Q: A tryptophan sits on a helix at this site on the target, a CYTH domain-containing protein from Eubacteriales. How are minibinders against it judged?

Target: MGIELEQKYVVDSQRPWQVQAELLSLLNRAGYEVRLLGETPQEDVYYDTTEDDFLLTGGSLRVRRRGERRVLTLKTPVGQTPQTGAFARREEELELSSDALPAGFLRERLPELDPDALRPAAQVENLRRTYEVKGPAGCRFELAFDDVIFRDAGTGETARERQVEIERLEGTEADLARLVRETAGRVAALRSVTDSKYQRARKRAGPEGRRGQDKRTPPG

Starting binder: SDEEVVEQFREHVDDLSEEEKKEFVEYVKKTGYYEGNTNEDLAIAFILFLIEVKGVKFDLNSDSIDAISDYEEENGGLGDLYELIEENQ

The two are predicted to dock like this:
């Protein structure tokens, strides 16, 4: 269990690889060490109640599949962080051995929630390319380039989006703010957002959402 | 400057070893960065390879990337890599 602190962006460009090259170049020029960790497909199912208890509180509950591993992630809101505009949430993970939601784990953490009332509310398919970013005095970040497909669980409608996330791994809020000011904040095509992937999935793929703004067909 | 970045790009293209060509082909297969099959897409994929795998530092912006793309379109220096990618699909 810990506090996730990150900056989130939508890529507003028809040339997303160019935006990626620009950001990596800025990181190098600013003196950060950037190391590719890998590229991983992720398949997320977000769960909510019919009253949208997670959506309306800014939290989320998801099961993320990466190959054979399934990880439940519970995110709950924290108070606003005053200095940076960064997004902070309390995060807890549980590796699952079955497809069933773990009722005991959920009741323990959310005693007012009936686990049997949870149903799939959105799906998110993501191809995530991840880098470790090291800065001065031992600060460390995870940089992710996301190629995201949101799917509404009820209608089946989809929307596609390219995102960038920069998460603090080691260091302070000020360390994250400095990195952003020197790098991502200088890339015009990166538009800062405060919506979670779950919130965007419910907005972007629903009846009122926008469809496929940056269309790129994945190879077959 | 754009001219300096293009010169840097050219030097890396000219100095490619056979081992580096194989590394680039594996990089493209792993990442999928070269999907558009255009000179610009190939040049961008190669730039990303140099940054991510070879640790090369570029001073890039959209103008310099456009300048590299124009250079590659005029000169075709990455043509051997394109052929190697197709042969290893």
């Amino acid at each position: 269990m810990g506090i996730e602190l990150e900056q989130k962006y939508v890529v507003d460009s028809q040339r997303p690889w160019q935006v990626q090259a620009e950001l990596l170049s800025l990181l190098n020029r600013a003196g950060y060490e950037v190391r590719l960790l890998g590229e991983t497909p992720q398949e997320d199912v977000y769960y909510d109640t019919t009253e949208d208890d997670f959506l309306l509180t800014g939290g989320s509950l998801r099961v993320r599949r990466r190959g054979e591993r399934r990880v439940l992630t519970l995110k709950t809101p924290v108070g606003q962080t005053p200095q940076t505009g960064a997004f902070a949430r309390r995060e807890e993970e549980l590796e699952l051995s079955s497809d069933a939601l773990p009722a005991g784990f959920l009741r323990e953490r959310l005693p007012e929630l009936d686990p049997d009332a949870l149903r799939p509310a959105a799906q998110v398919e993501n191809l995530r390319r991840t880098y470790e970013v090291k800065g001065p005095a031992g600060c460390r970040f995870e940089l992710a380039f996301d190629d995201v497909i949101f799917r509404d669980a009820g209608t089946g409608e989809t929307a596609r989006e390219r995102q960038v996330e920069i998460e603090r791994l080691e260091g302070t809020e000020a360390d994250l703010a400095r990195l952003v000011r020197e790098t991502a904040g200088r890339v015009a095509a990166l538009r800062s957002v405060t919506d979670s992937k779950y919130q965007r999935a419910r907005k972007r793929a629903g009846p009122e959402g926008r469809r496929g703004q940056d269309k790129r067909t994945p190879p077959g | 400057s754009d001219e300096e970045v293009v010169e840097q790009f050219r030097e890396h293209v000219d100095d490619l070893s056979e081992e580096e060509k194989k590394e680039f082909v594996e990089y493209v297969k792993k990442t999928g960065y070269y999907e558009g099959n255009t000179n610009e897409d190939l040049a961008i994929a190669f730039i990303l390879f140099l940054i991510e795998v070879k640790g090369v530092k570029f001073d890039l912006n959209s103008d310099s990337i456009d300048a590299i793309s124009d250079y590659e379109e005029e000169n075709g220096g990455l043509g051997d890599l394109y052929e190697l990618i197709e042969e290893n699909q």

A: Every verdict on binding comes from assessing a predicted interface, so structures and outcomes alike are computed, not measured. Each mutant is compared with the working design, the best so far.

Q: The first mutant changes binder Thr31 to Lys in helix 2 and Glu40 to Gln in helix 3. Thr31 grazes target Glu39 and Arg129, and Glu40 salt-bridges target Arg15. Could this cost the binder some grip?

A: No, the predicted grip stays about the same, and the start remains the working design. Lys31 rests against target Arg129 despite their like charges. Gln40 hydrogen-bonds to target Arg15, perhaps compensating for the bridge.

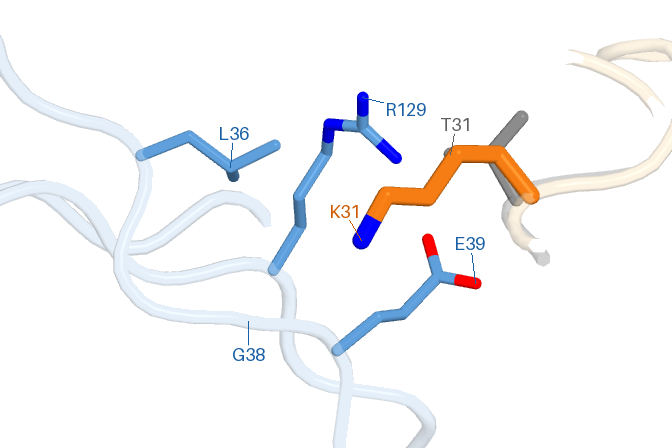
Thr31 to Lys, old side chain gray and new orange, with target Leu36, Glu39 and Arg129 in blue. The close-ups each come from a single predicted structure, whose polar contacts are dashed; only those that persist from model to model count as bonds in the text.

Q: In the binder's loops, Glu35 has no stable contact, while Leu60 lies against target Ala21 and Ser25. Does changing Glu35 to Asp and Leu60 to Arg hurt binding?

A: Yes, it hurts predicted binding, and no reliable pose emerges. Arginine's charge may suit those small residues poorly.

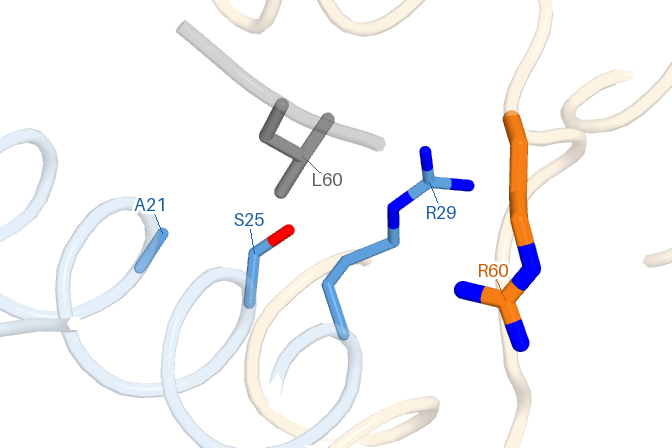
Leu60 to Arg, overlaid on the earlier pose, with target Ala21, Ser25 and Arg29.

Q: Binder Ile44, in helix 3, leans on target Trp17, and loop residue Ser62 skims target Gln18 and Glu22. Ile44 to Trp with Ser62 to Tyr: gain, loss, or wash?

A: A predicted loss. The binder cannot be placed with confidence, possibly because the larger rings crowd the target helix.

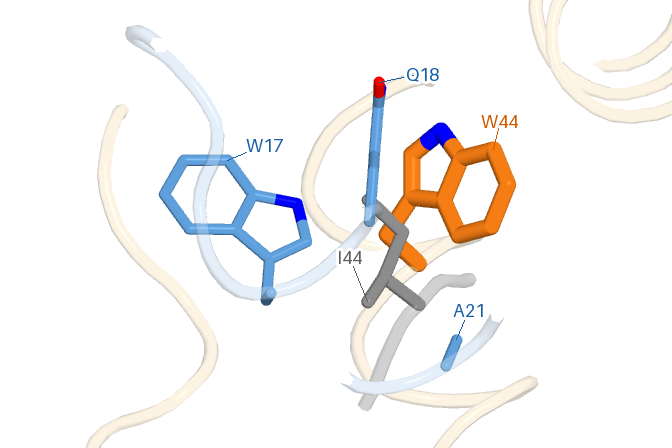
Ile44 to Trp, with target Trp17, Gln18 and Ala21.

Q: In the binder's loops, Tyr33 touches target Trp17 and hydrogen-bonds to target Gln20 and Arg129, while Asn61 brushes target Glu22. Do Tyr33 to Glu and Asn61 to Lys make a weaker binder?

A: Yes, weaker in the prediction, with an uncertain pose. Replacing a ring with a charge may remove useful packing.

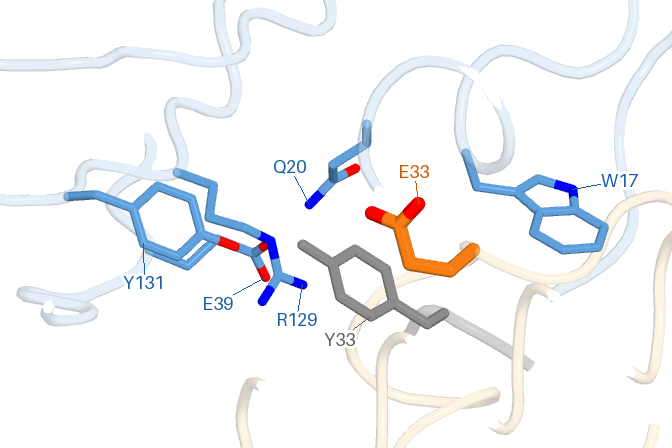
Tyr33 to Glu, with target Trp17, Gln20 and Arg129.

Q: Binder Leu48, in helix 3, nestles against target Trp17, Gln20 and Ala21, and loop residue Lys57 meets target Asn28. Could Leu48 to Gly and Lys57 to Arg loosen the grip?

A: Yes, the modelled grip loosens, leaving no dependable pose. Glycine probably leaves a hollow and destabilizes the helix.

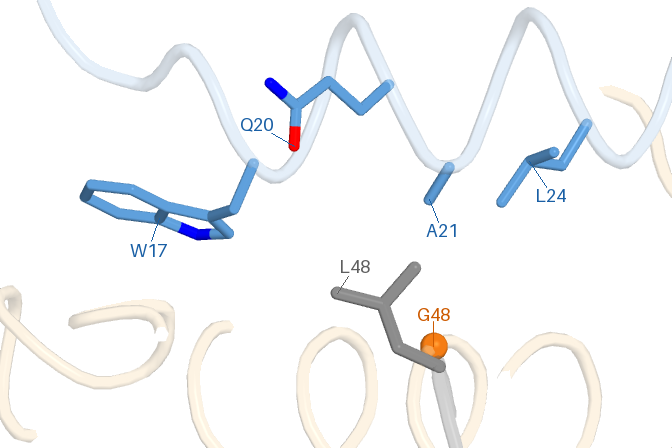
Leu48 to Gly, with target Trp17, Gln20 and Ala21.

Q: Binder Thr31 only grazes target Glu39 and Arg129, and Lys57 meets target Asn28. Do Thr31 to Tyr and Lys57 to Leu hurt?

A: No, they help predicted binding, and both enter the working design. Tyr31 spreads across target Leu36, Gly38, Glu39 and Arg129, and Leu57 keeps the Asn28 contact. Covering the target's strands plausibly outweighs binder Tyr33 losing target Trp17 and Gln20, though neither edit is isolated.

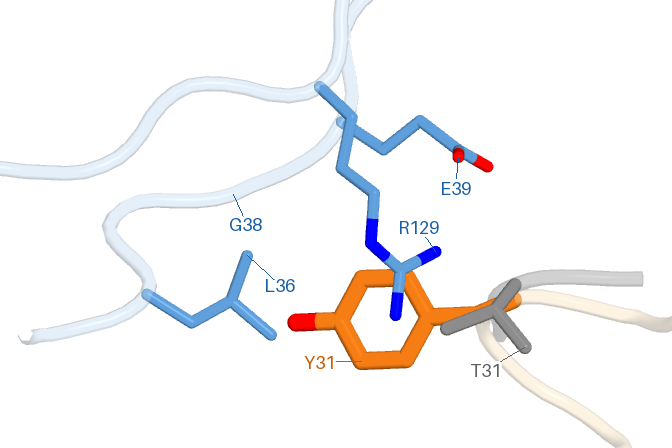
Thr31 to Tyr, with target Leu36, Gly38, Glu39 and Arg129.

Q: Binder Tyr33 now lacks a stable contact, as does Tyr82 in helix 5. Quick check on Tyr33 to Phe with Tyr82 to Lys: gain, loss, or wash?

A: A large predicted gain, and both are kept. Phe33 just brushes target Trp17 and Arg129, and Lys82 makes no lasting contact, so the contacts don't explain it.

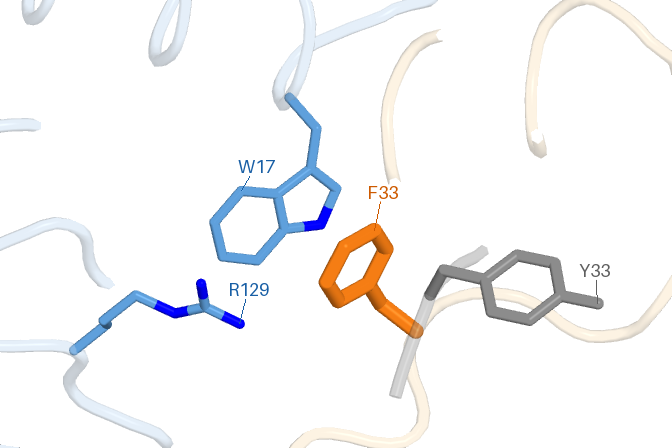
Tyr33 to Phe, with target Trp17 and Arg129.

Q: Binder Tyr31 covers target Leu36, Glu39 and Arg129, and the loop backbone at Phe58 hydrogen-bonds to target Ser25. Do Tyr31 to Ile and Phe58 to Leu weaken the binder?

A: Yes, it is predicted to be far weaker, without a trustworthy pose. Isoleucine may lack tyrosine's reach, or Phe58 may support its loop.

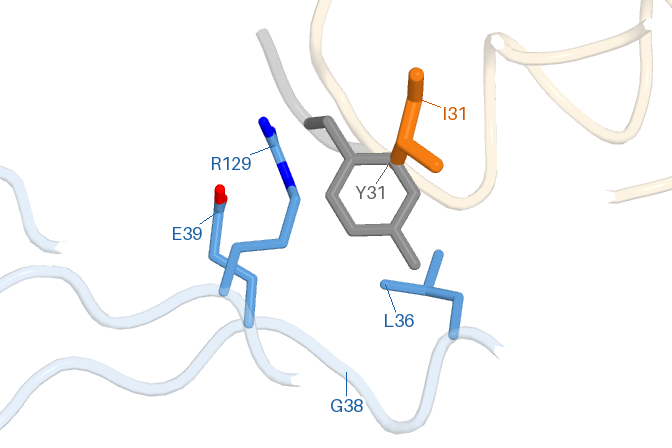
Tyr31 to Ile, with target Leu36, Glu39 and Arg129.

Q: Binder Leu48 sits on target Trp17 and Ala21, and Ile65, in helix 4, on target Gln18. Could Leu48 to Phe and Ile65 to Val cost some grip?

A: Yes, the computed grip loosens greatly. Phe48 adds target Gln20 and Leu24, and Val65 adds target Trp17, but binder Glu40 loses its salt bridge and Tyr31 leaves target Arg129. The bulkier ring may shift the binder's seating.

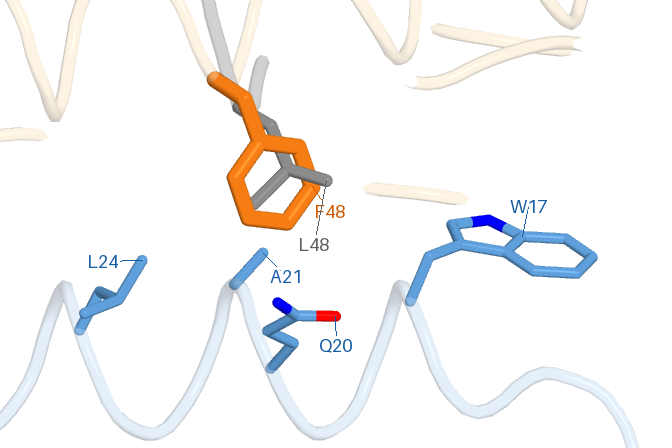
Leu48 to Phe, with target Trp17, Gln20, Ala21 and Leu24.

Q: Binder Tyr31 lies on the target's strands, and Asp66, in helix 4, salt-bridges target Arg15. Do Tyr31 to Trp and Asp66 to His hurt binding?

A: Yes, predicted binding suffers badly. Trp31 still covers the strands, but His66 loses the bridge, and binder Tyr27 loses its hydrogen bond to target Arg129. Either loss could matter.

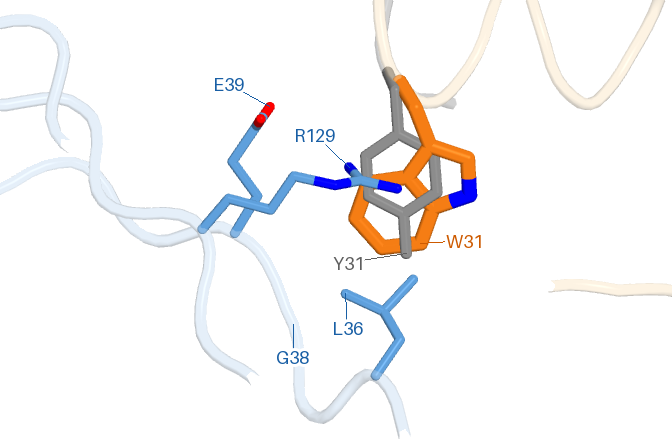
Tyr31 to Trp, with target Leu36, Gly38, Glu39 and Arg129.

Q: In binder helix 3, Leu48 touches target Trp17 and Ala21, while Glu52 salt-bridges target Arg129 and hydrogen-bonds to target Tyr131. Leu48 to Arg with Glu52 to Asp: gain, loss, or wash?

A: A large predicted loss, with no convincing pose. Arginine probably buries a charge in a nonpolar patch, and aspartate may fall short of glutamate's partners.

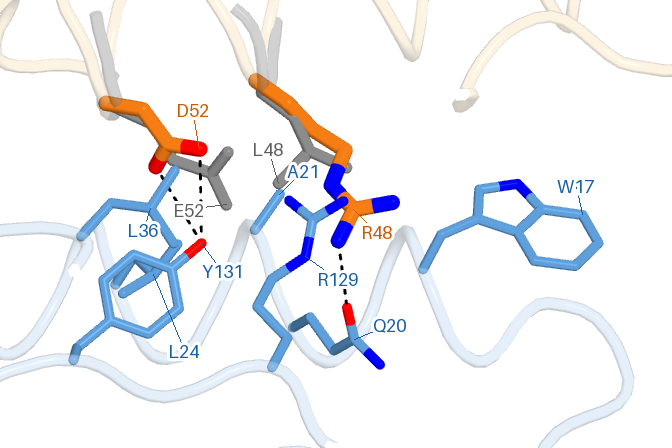
Leu48 to Arg and Glu52 to Asp, with target Trp17, Ala21, Arg129 and Tyr131.

Q: Binder Ile47, in helix 3, hardly reaches target Ala21, and Gly77, in helix 5, has no regular contact. Do Ile47 to Val and Gly77 to Ser make a weaker binder?

A: Yes, much weaker as modelled. Both positions keep their contact patterns, while binder Ser62 loses a backbone hydrogen bond to target Gln18. That scarcely explains so large a drop.

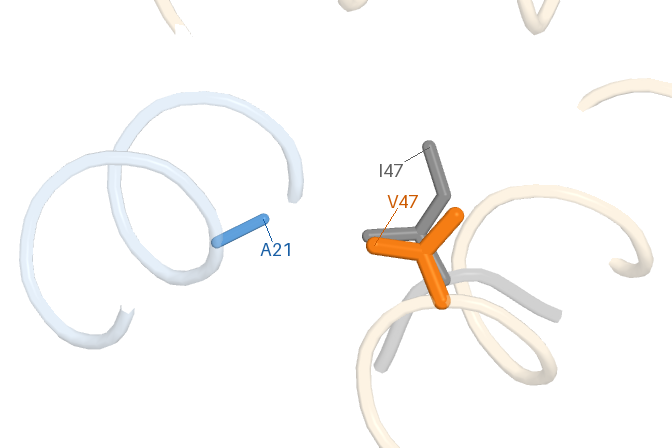
Ile47 to Val, with target Ala21.

Q: Neither binder Asn37, in a loop, nor Val53, in helix 3, consistently touches the target. Could Asn37 to Glu and Val53 to Ile cost some grip?

A: No, the predicted grip tightens, and both join the working design. Ile53 lightly touches target Leu36, and Glu37 finds no steady partner. Extra nonpolar contact may help, but the evidence is thin.

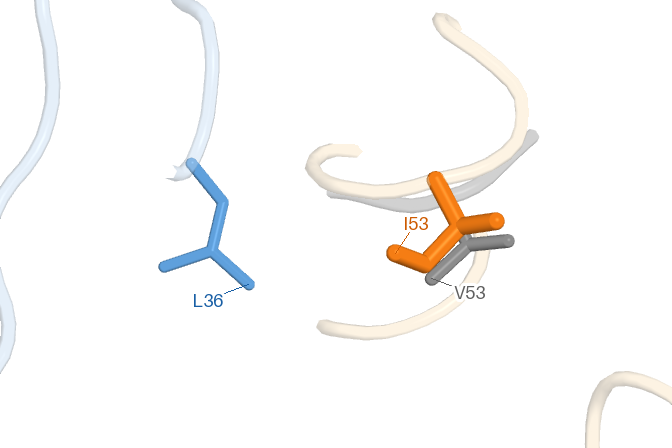
Val53 to Ile, with target Leu36.

Q: Binder Ile47 skims target Ala21, and loop residue Asp59 salt-bridges target Arg29. Does pairing Ile47 to Val with Asp59 to His hurt?

A: Yes, computed binding falls sharply. Val47 loses its light contact, and His59 touches target Arg29 without the bridge. The missing charge may matter, but Val47 also appears in an earlier steep loss.

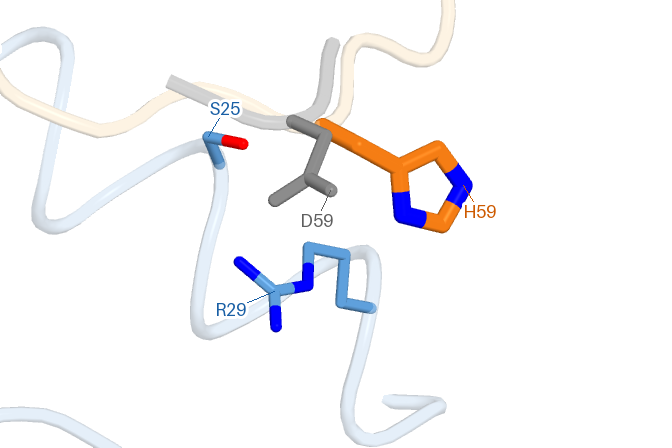
Asp59 to His, with target Ser25 and Arg29.

Q: With binder Tyr31 on the target's strands and Leu48 on target Trp17 and Ala21, is Tyr31 to Gln with Leu48 to Met a gain, loss, or wash?

A: A heavy predicted loss. Gln31 only grazes target Glu39 and Arg129, and Met48 trades target Trp17 for Gln20 and Leu24. Both patches probably fit less snugly.

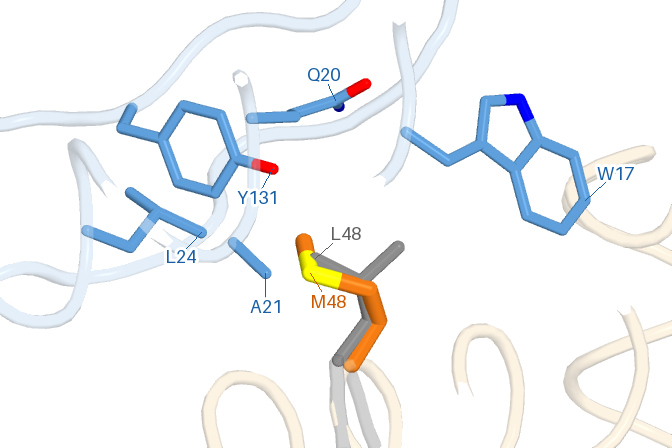
Leu48 to Met, with target Trp17, Gln20, Ala21 and Leu24.

Q: Binder Ile65 rests on target Gln18, and Asp66 pairs with target Arg15. Do Ile65 to Met and Asp66 to Thr weaken the binder?

A: Yes, it is expected to bind more weakly. Met65 keeps its partner, but Thr66 has none, so the lost salt bridge is a plausible cause.

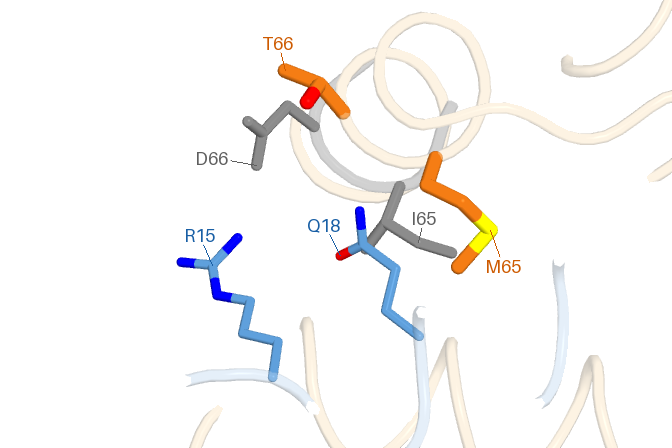
Ile65 to Met and Asp66 to Thr, with target Arg15 and Gln18.

Q: Which design comes out best?

A: The one carrying Thr31 to Tyr, Tyr33 to Phe, Asn37 to Glu, Val53 to Ile, Lys57 to Leu and Tyr82 to Lys. It is predicted to bind far better than the start, with a confidently modelled interface.

Final binder: SDEEVVEQFREHVDDLSEEEKKEFVEYVKKYGFYEGETNEDLAIAFILFLIEIKGVLFDLNSDSIDAISDYEEENGGLGDLKELIEENQ

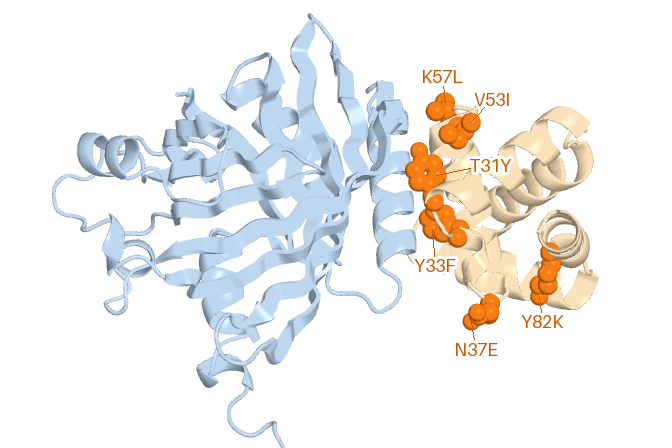
The final complex, target pale blue and binder pale orange, with changed side chains as orange spheres.

Q: What does this target want from a binder?

A: The predictions favor aliphatic side chains along the target helix from Trp17 to Asn28, supplied by binder Ile44, Leu48, Ile51, Leu57, Leu60 and Ile65. The binder's loop backbone adds hydrogen bonds at 58, 60 and 62. They also favor binder Tyr31 over the strands and Phe33 beside target Trp17.

Acidic side chains meet the target's arginines: binder Glu40 and Asp66 at Arg15, Asp59 at Arg29, and Glu52 at Arg129. Because the edits come in pairs, individual preferences remain inferences. Still, the predictions argue against removing the acids at binder positions 59 and 66, shortening Ile47 or Glu52, replacing Tyr31 or Leu48, and putting charge or extra bulk into the aliphatic face.